Side-chain preferences of a nanobody against a chia SUMO protein

A strand tyrosine, surrounded by nanobody framework and CDR3 residues, marks this site on small ubiquitin-related modifier 2-like from Salvia hispanica. All structures and binding effects described here are computed estimates, which only experiment could confirm.

Target sequence: MADAKIEISFKNQAGEQMYVRVKVSTEIKRLLKSYCIQKHLEYGTVDFYLEGIRVPRIGTIGQAGLKDDDIIDVVAPVFGGGPSNPSC

Starting nanobody, numbered sequentially along the chain: QVQLQESGGGLVQPGGSLRLSCAASGRDSNYNGSGWFRQAPGKGREFVASISWDGGSTDYTDSVKGRFTISRDNAKNTMYLQMNNLKPEDTATYYCARIFLYPDGDWILIADHWGQGTQVTVSS

Co-folded model of the target and the binder:
């Protein structure tokens, strides 16, 4: 299923959710950056977790094991501090 | 910010039809399409159908292909979902949303800004 699509959500610290539908062949970095663009956040300041484990930033969505209905928890600076260390 | 209002839901027998409407008002910026989603009790919200504003693309989840048709009336700023041959599995609250289809290359659909929902119940 090379072009299979999944439906996932991002959930921020306030409990707000953003729905995403995306191909499993999409690079994870593109997915995570699309969230930041939509929320006007700097990519390097935002952390992403799936069930408490940091989401990889390299590879495809399928390689990272993201599945339908997964919720990615988003952690961004509360007070807008300087850039965080990006996850590599 | 755009305000979205769904209408047209109701109770219908299996095999029946309904037409949902999504009326939009207010400022409607930073989107390039619209979509329908649904949520059954105890389940997550799932994609049903989408339409790009340039009219070049529609997409449907597999379980509704051939039965549901998404359309848009630009003059009225209204989107529709024609639902035919309804099944009990289609029972859900239906939401319309503005979507952003990420530009050229890999396709990413992001759904943002939702209506209040309209209930569709398919039962004998």
């Amino acid at each position: 299923m090379a072009d299979a699509k999944i439906e996932i959500s991002f959930k921020n610290q306030a409990g707000e959710q953003m729905y995403v539908r995306v191909k499993v062949s999409t690079e994870i970095k593109r997915l995570l950056k699309s969230y930041c663009i939509q929320k006007h956040l700097e990519y390097g300041t935002v952390d992403f977790y799936l069930e408490g484990i940091r989401v990889p930033r390299i590879g495809t969505i399928g390689q990272a094991g993201l599945k339908d209905d997964d919720i990615i928890d988003v952690v961004a600076p509360v007070f807008g501090g300087g850039p965080s260390n990006p996850s590599c | 910010q755009v305000q979205l209002q769904e209408s047209g839901g109701g109770l219908v027998q299996p095999g029946g039809s309904l037409r949902l409407s999504c009326a939009a008002s207010g400022r409607d910026s930073n989107y390039n399409g619209s979509g329908w989603f649904r949520q059954a009790p105890g389940k997550g919200r799932e994609f049903v159908a989408s339409i790009s504003w340039d009219g070049g693309s529609t997409d449907y989840t597999d379980s509704v292909k051939g039965r549901f048709t998404i359309s848009r009336d630009n003059a009225k700023n209204t989107m529709y979902l024609q639902m035919n041959n309804l099944k009990p599995e289609d029972t859900a609250t239906y939401y319309c949303a503005r979507i952003f289809l990420y530009p050229d290359g890999d396709w990413i659909l992001i759904a943002d800004h939702w209506g209040q929902g309209t209930q569709v119940t398919v039962s004998s």

That tyrosine, target Y19, initially meets binder F37, L109, A111 and W114. The binder's L109 and A111 form backbone hydrogen bonds with the same strand, while its D59 makes salt bridges to target K5 and R21. CDR3 also reaches the target helix carrying R30, S34 and Q38. The starting design is the first running best.

1. F100Y, in CDR3, is predicted to bind about as well as the start. Phenylalanine only grazes target Q38, whereas tyrosine rests against it. The closer contact brings no evident advantage, and F100 stays.

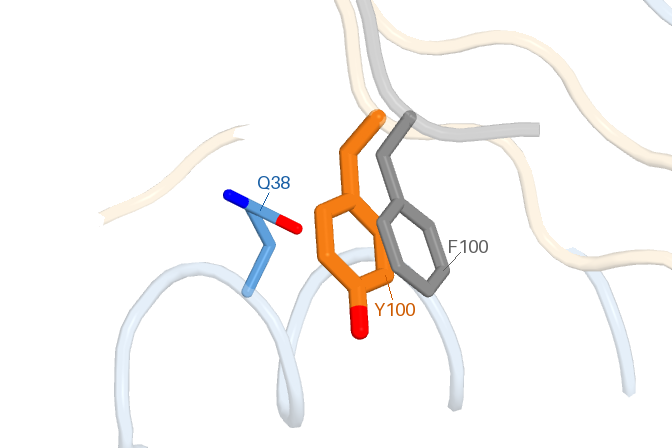
F100Y beside target Q38, with the old side chain gray, the new one orange and target residues blue. Dashes in these pictures mark polar contacts in a single prediction; the text follows the consensus of the predictions, so the two can differ.

2. F100L + I108L also leaves predicted binding essentially unchanged and is not kept. L100 remains marginal to target Q38. In CDR3, I108 lies against target V22, T26 and R30, of which leucine retains only V22. New contacts from binder W107 to target R21 and K23 may compensate.

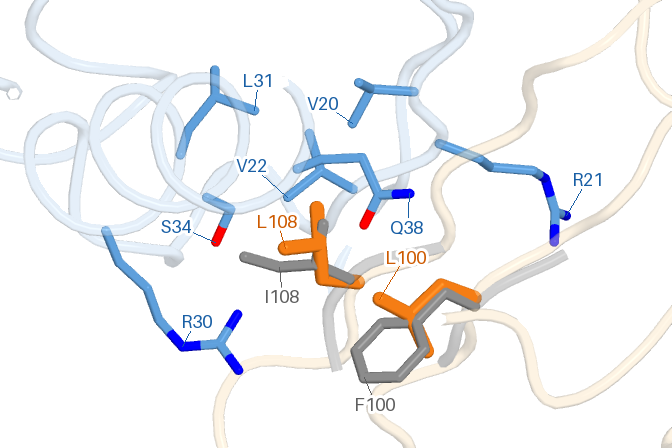
F100L + I108L with target V22, R30 and Q38.

3. With Y102W, in CDR3, predicted binding holds level. The larger ring extends from target S34 to I37, but the hydrogen bond between binder D106 and target R30 disappears, along with some packing elsewhere. Gains and losses may cancel, and tyrosine remains.

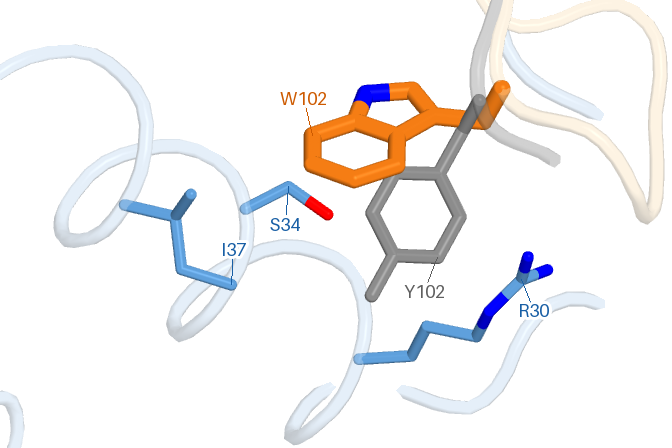
Y102W with target R30, S34 and I37.

4. D59E, in CDR2, makes no appreciable difference to predicted binding and is set aside. Glutamate preserves the salt bridges to target K5 and R21, suggesting that these flexible basic side chains accommodate either length of acid.

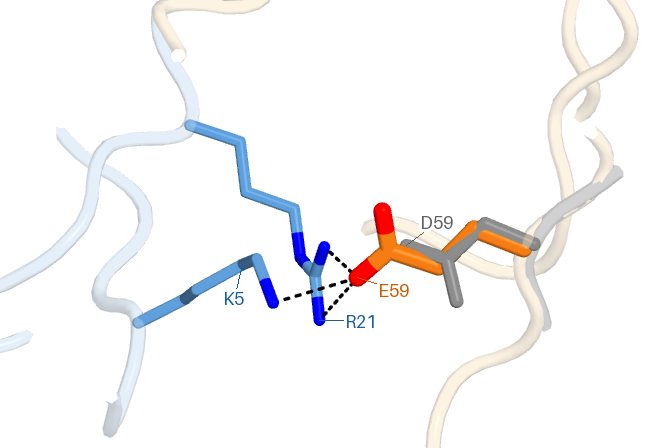
D59E with target K5 and R21.

5. Y102K + I108A is predicted to bind worse and is dropped. The mutant cannot be placed reliably on the target, so its contacts are unknown. Alanine may forfeit the packing of I108, or lysine may be unwelcome near target R30; the effects cannot be separated.

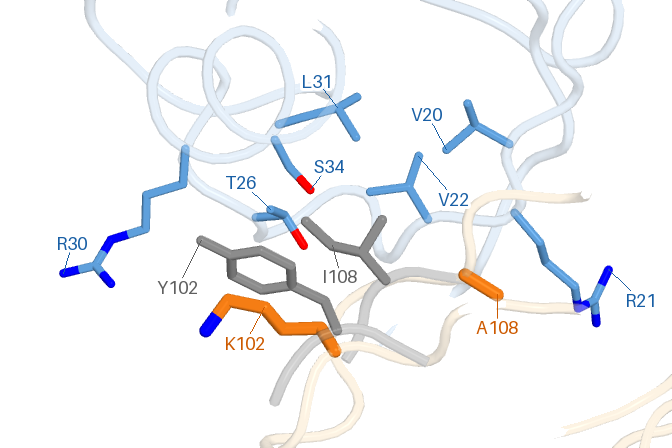
Y102K + I108A with target V22, T26, R30 and S34.

6. W107P + A111W, both in CDR3, is predicted to bind far better and becomes the running best. W111 keeps alanine's backbone hydrogen bond and packing with target Y19, and its broad ring also reaches V20. Position 107 only skims the target before and after, but proline may stiffen the loop. Binder R45 now meets Y19 as F37 and L109 lose it, Y102 reaches target I37, and D106 forms a salt bridge with target K23. Either substitution could contribute.

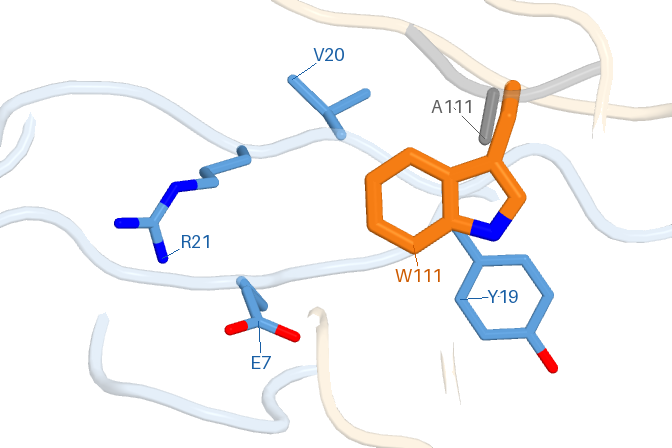
A111W with target E7, Y19, V20 and R21.

7. Adding S52N + I99F gives a mutant predicted to bind better, and both are carried forward. Neither position, in CDR2 and CDR3 respectively, holds a persistent target contact before or after. Binder P103 gains a backbone hydrogen bond to target R30 and I108 regains target V22, while other contacts lapse. An indirect effect on loop shape is possible, but the contacts do not settle the cause.

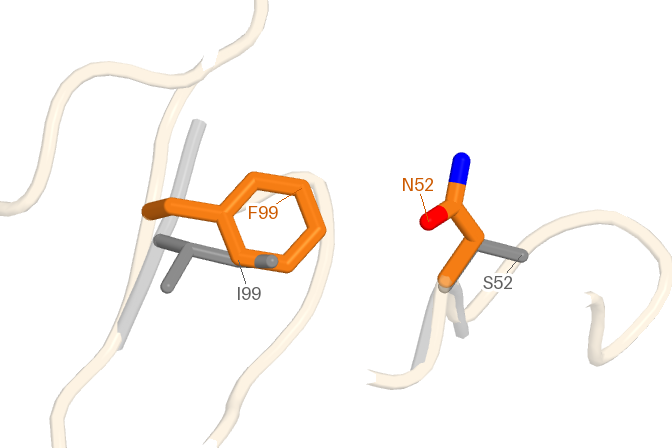
S52N + I99F, with the old binder laid onto the new pose.

8. Predicted binding is worse with D59R, so aspartate stays. Arginine exchanges the salt bridges to target K5 and R21 for one to E7, and places its positive charge beside R21. The lost attraction and added repulsion probably outweigh the new pairing.

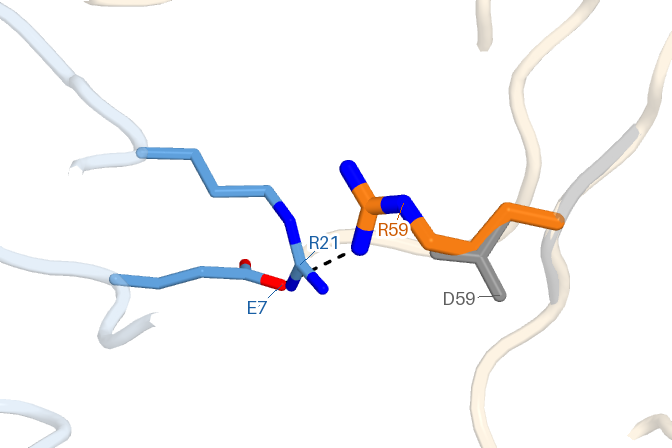
D59R with target E7 and R21, the old binder laid onto the new pose.

9. Y102V + W111A is predicted to bind far worse and is discarded. Valine gives up tyrosine's packing against target S34 and I37. Alanine keeps the backbone hydrogen bond to target Y19 but no longer covers Y19 or V20. Lost aromatic surface is a plausible cause, though this mutant cannot apportion it between the positions.

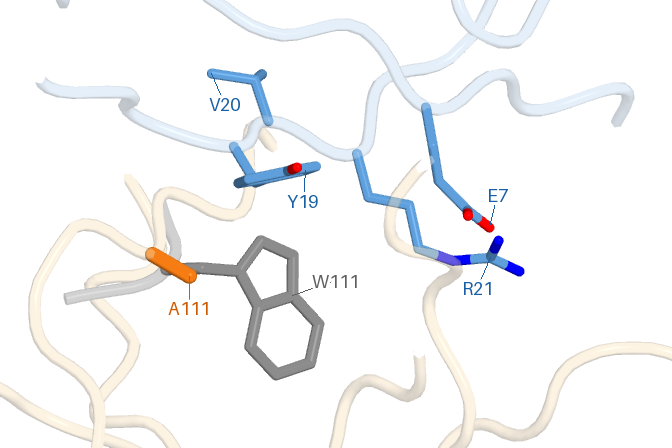
W111A with target E7, Y19, V20 and R21.

10. D59E + Y102P roughly matches the running best in predicted binding and does not replace it. Glutamate again pairs with target K5 and R21. Proline loses the packing against target S34 and I37, and neighbouring P103 loses its hydrogen bond to target R30. The ring at 102 thus seems dispensable, pointing toward W111A as the likelier cause of the preceding loss.

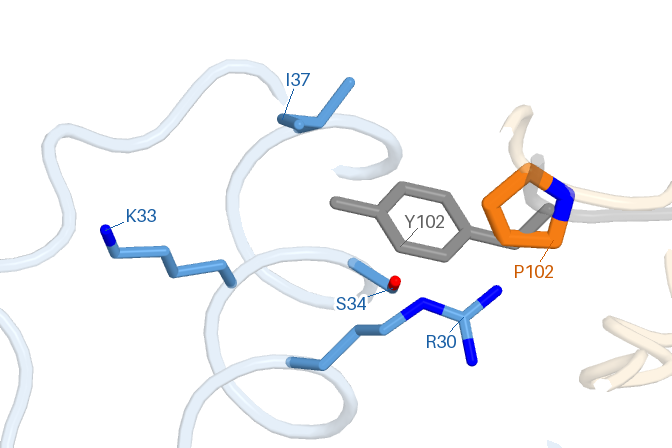
Y102P with target R30, K33, S34 and I37.

11. For D59S + P103W, predicted binding is far worse, and neither is retained. No dependable bound arrangement emerges. Serine removes the charge that paired with target K5 and R21, while tryptophan could distort CDR3 where the P103 backbone meets target R30. Either or both may be responsible.

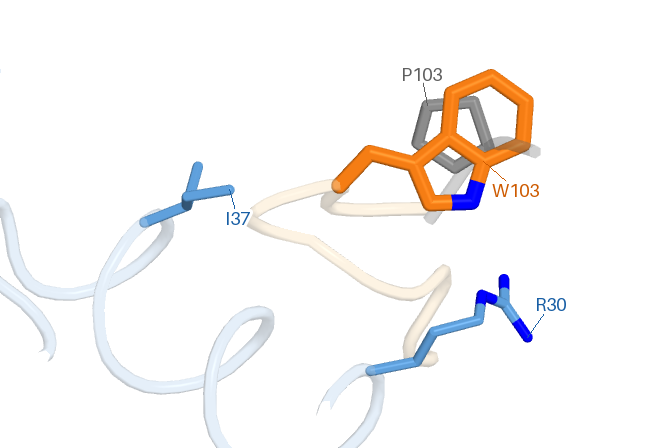
P103W with target R30 and I37, the mutant laid onto the earlier design's pose.

12. Y102T + G105Y has little effect on predicted binding, leaving the running best in place. Threonine withdraws from target S34 and I37, and Y105 finds no stable partner where glycine brushed target R30. Binder D104 and D106 gain salt bridges to R30, perhaps offsetting lost backbone hydrogen bonds there and the lost bridge from D59 to target K5.

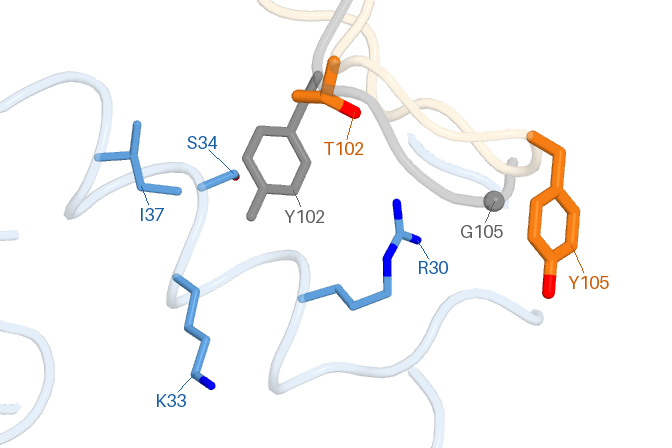
Y102T + G105Y with target R30, K33, S34 and I37.

13. I108R is predicted to bind far worse and is rejected. Isoleucine nestles among target V22, T26 and R30, whereas the mutant yields no trustworthy complex. A long, positive side chain probably suits neither this snug packing nor the charge of R30.

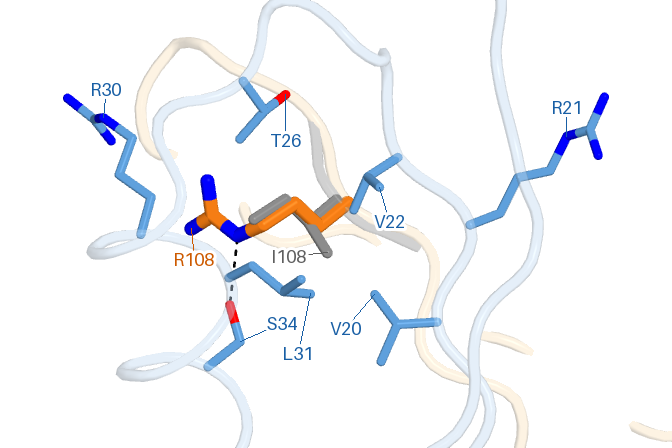
I108R with target V22, T26, R30 and L31.

14. D104G, in CDR3, is predicted to bind better and becomes the running best. Both residues hydrogen-bond to target R30 through the backbone, so the contacts do not explain the gain. Glycine may allow the loop to turn with less strain.

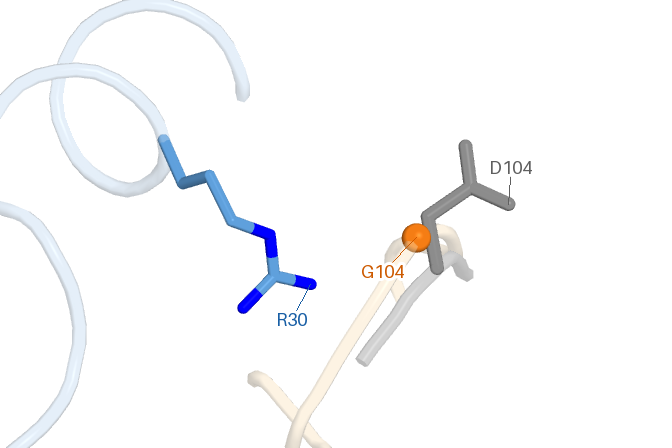
D104G with target R30.

15. Predicted binding is about the same after D112N, which is not adopted. Acid and amide alike sit at the fringe of target Q38, suggesting that charge matters little at this CDR3 position.

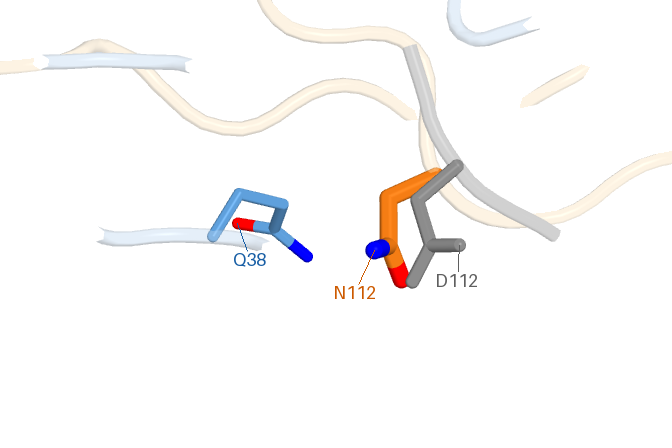
D112N with target Q38.

16. I108R, now in the design carrying G104, is again predicted to bind far worse, and isoleucine stays. Its contacts with target V22, T26 and R30 give way to an uncertain placement, so the altered loop appears no more hospitable to arginine.

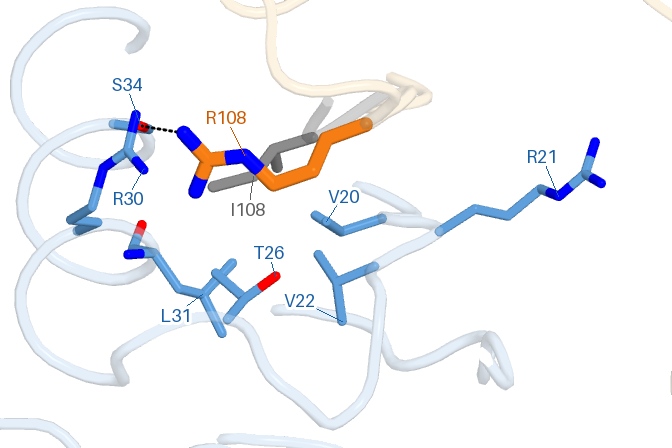
I108R with target V22, T26, R30 and S34.

The overall best design carries S52N + I99F + D104G + W107P + A111W. It is predicted to bind far better than the start, with a confidently modelled interface.

Final sequence: QVQLQESGGGLVQPGGSLRLSCAASGRDSNYNGSGWFRQAPGKGREFVASINWDGGSTDYTDSVKGRFTISRDNAKNTMYLQMNNLKPEDTATYYCARFFLYPGGDPILIWDHWGQGTQVTVSS

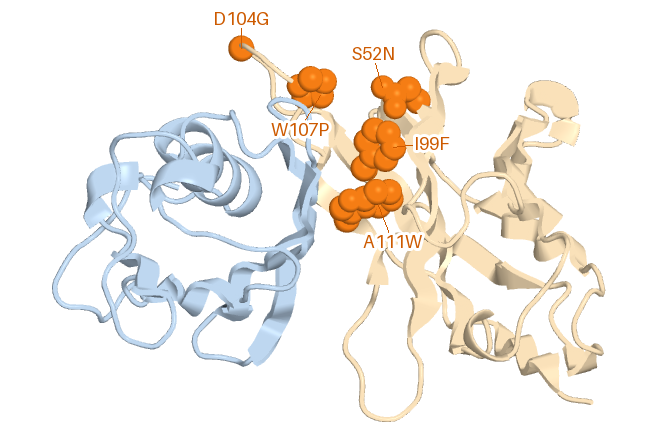
The final complex, with the target pale blue, the binder pale orange and side chains that differ from the start as orange spheres.

The predictions favor a binder that pairs its backbone at 109 and 111 with target R21 and Y19, and surrounds Y19 with framework F37, R45 and W114. They favor tryptophan at 111, introduced together with proline at 107, a branched hydrophobic residue at 108, and an acid of either length at 59 facing target K5 and R21. Along the target helix, binder I110 meets S34 and Q38, while the CDR3 backbone holds R30, with glycine preferred to aspartate at 104. Binder N52 and F99 help as a pair without steady target contact, and positions 100, 102 and 112 appear comparatively tolerant. The changes to avoid are arginine at 59 or 108 and, on the less direct evidence of paired substitutions, alanine at 108 or 111 and the combination D59S + P103W.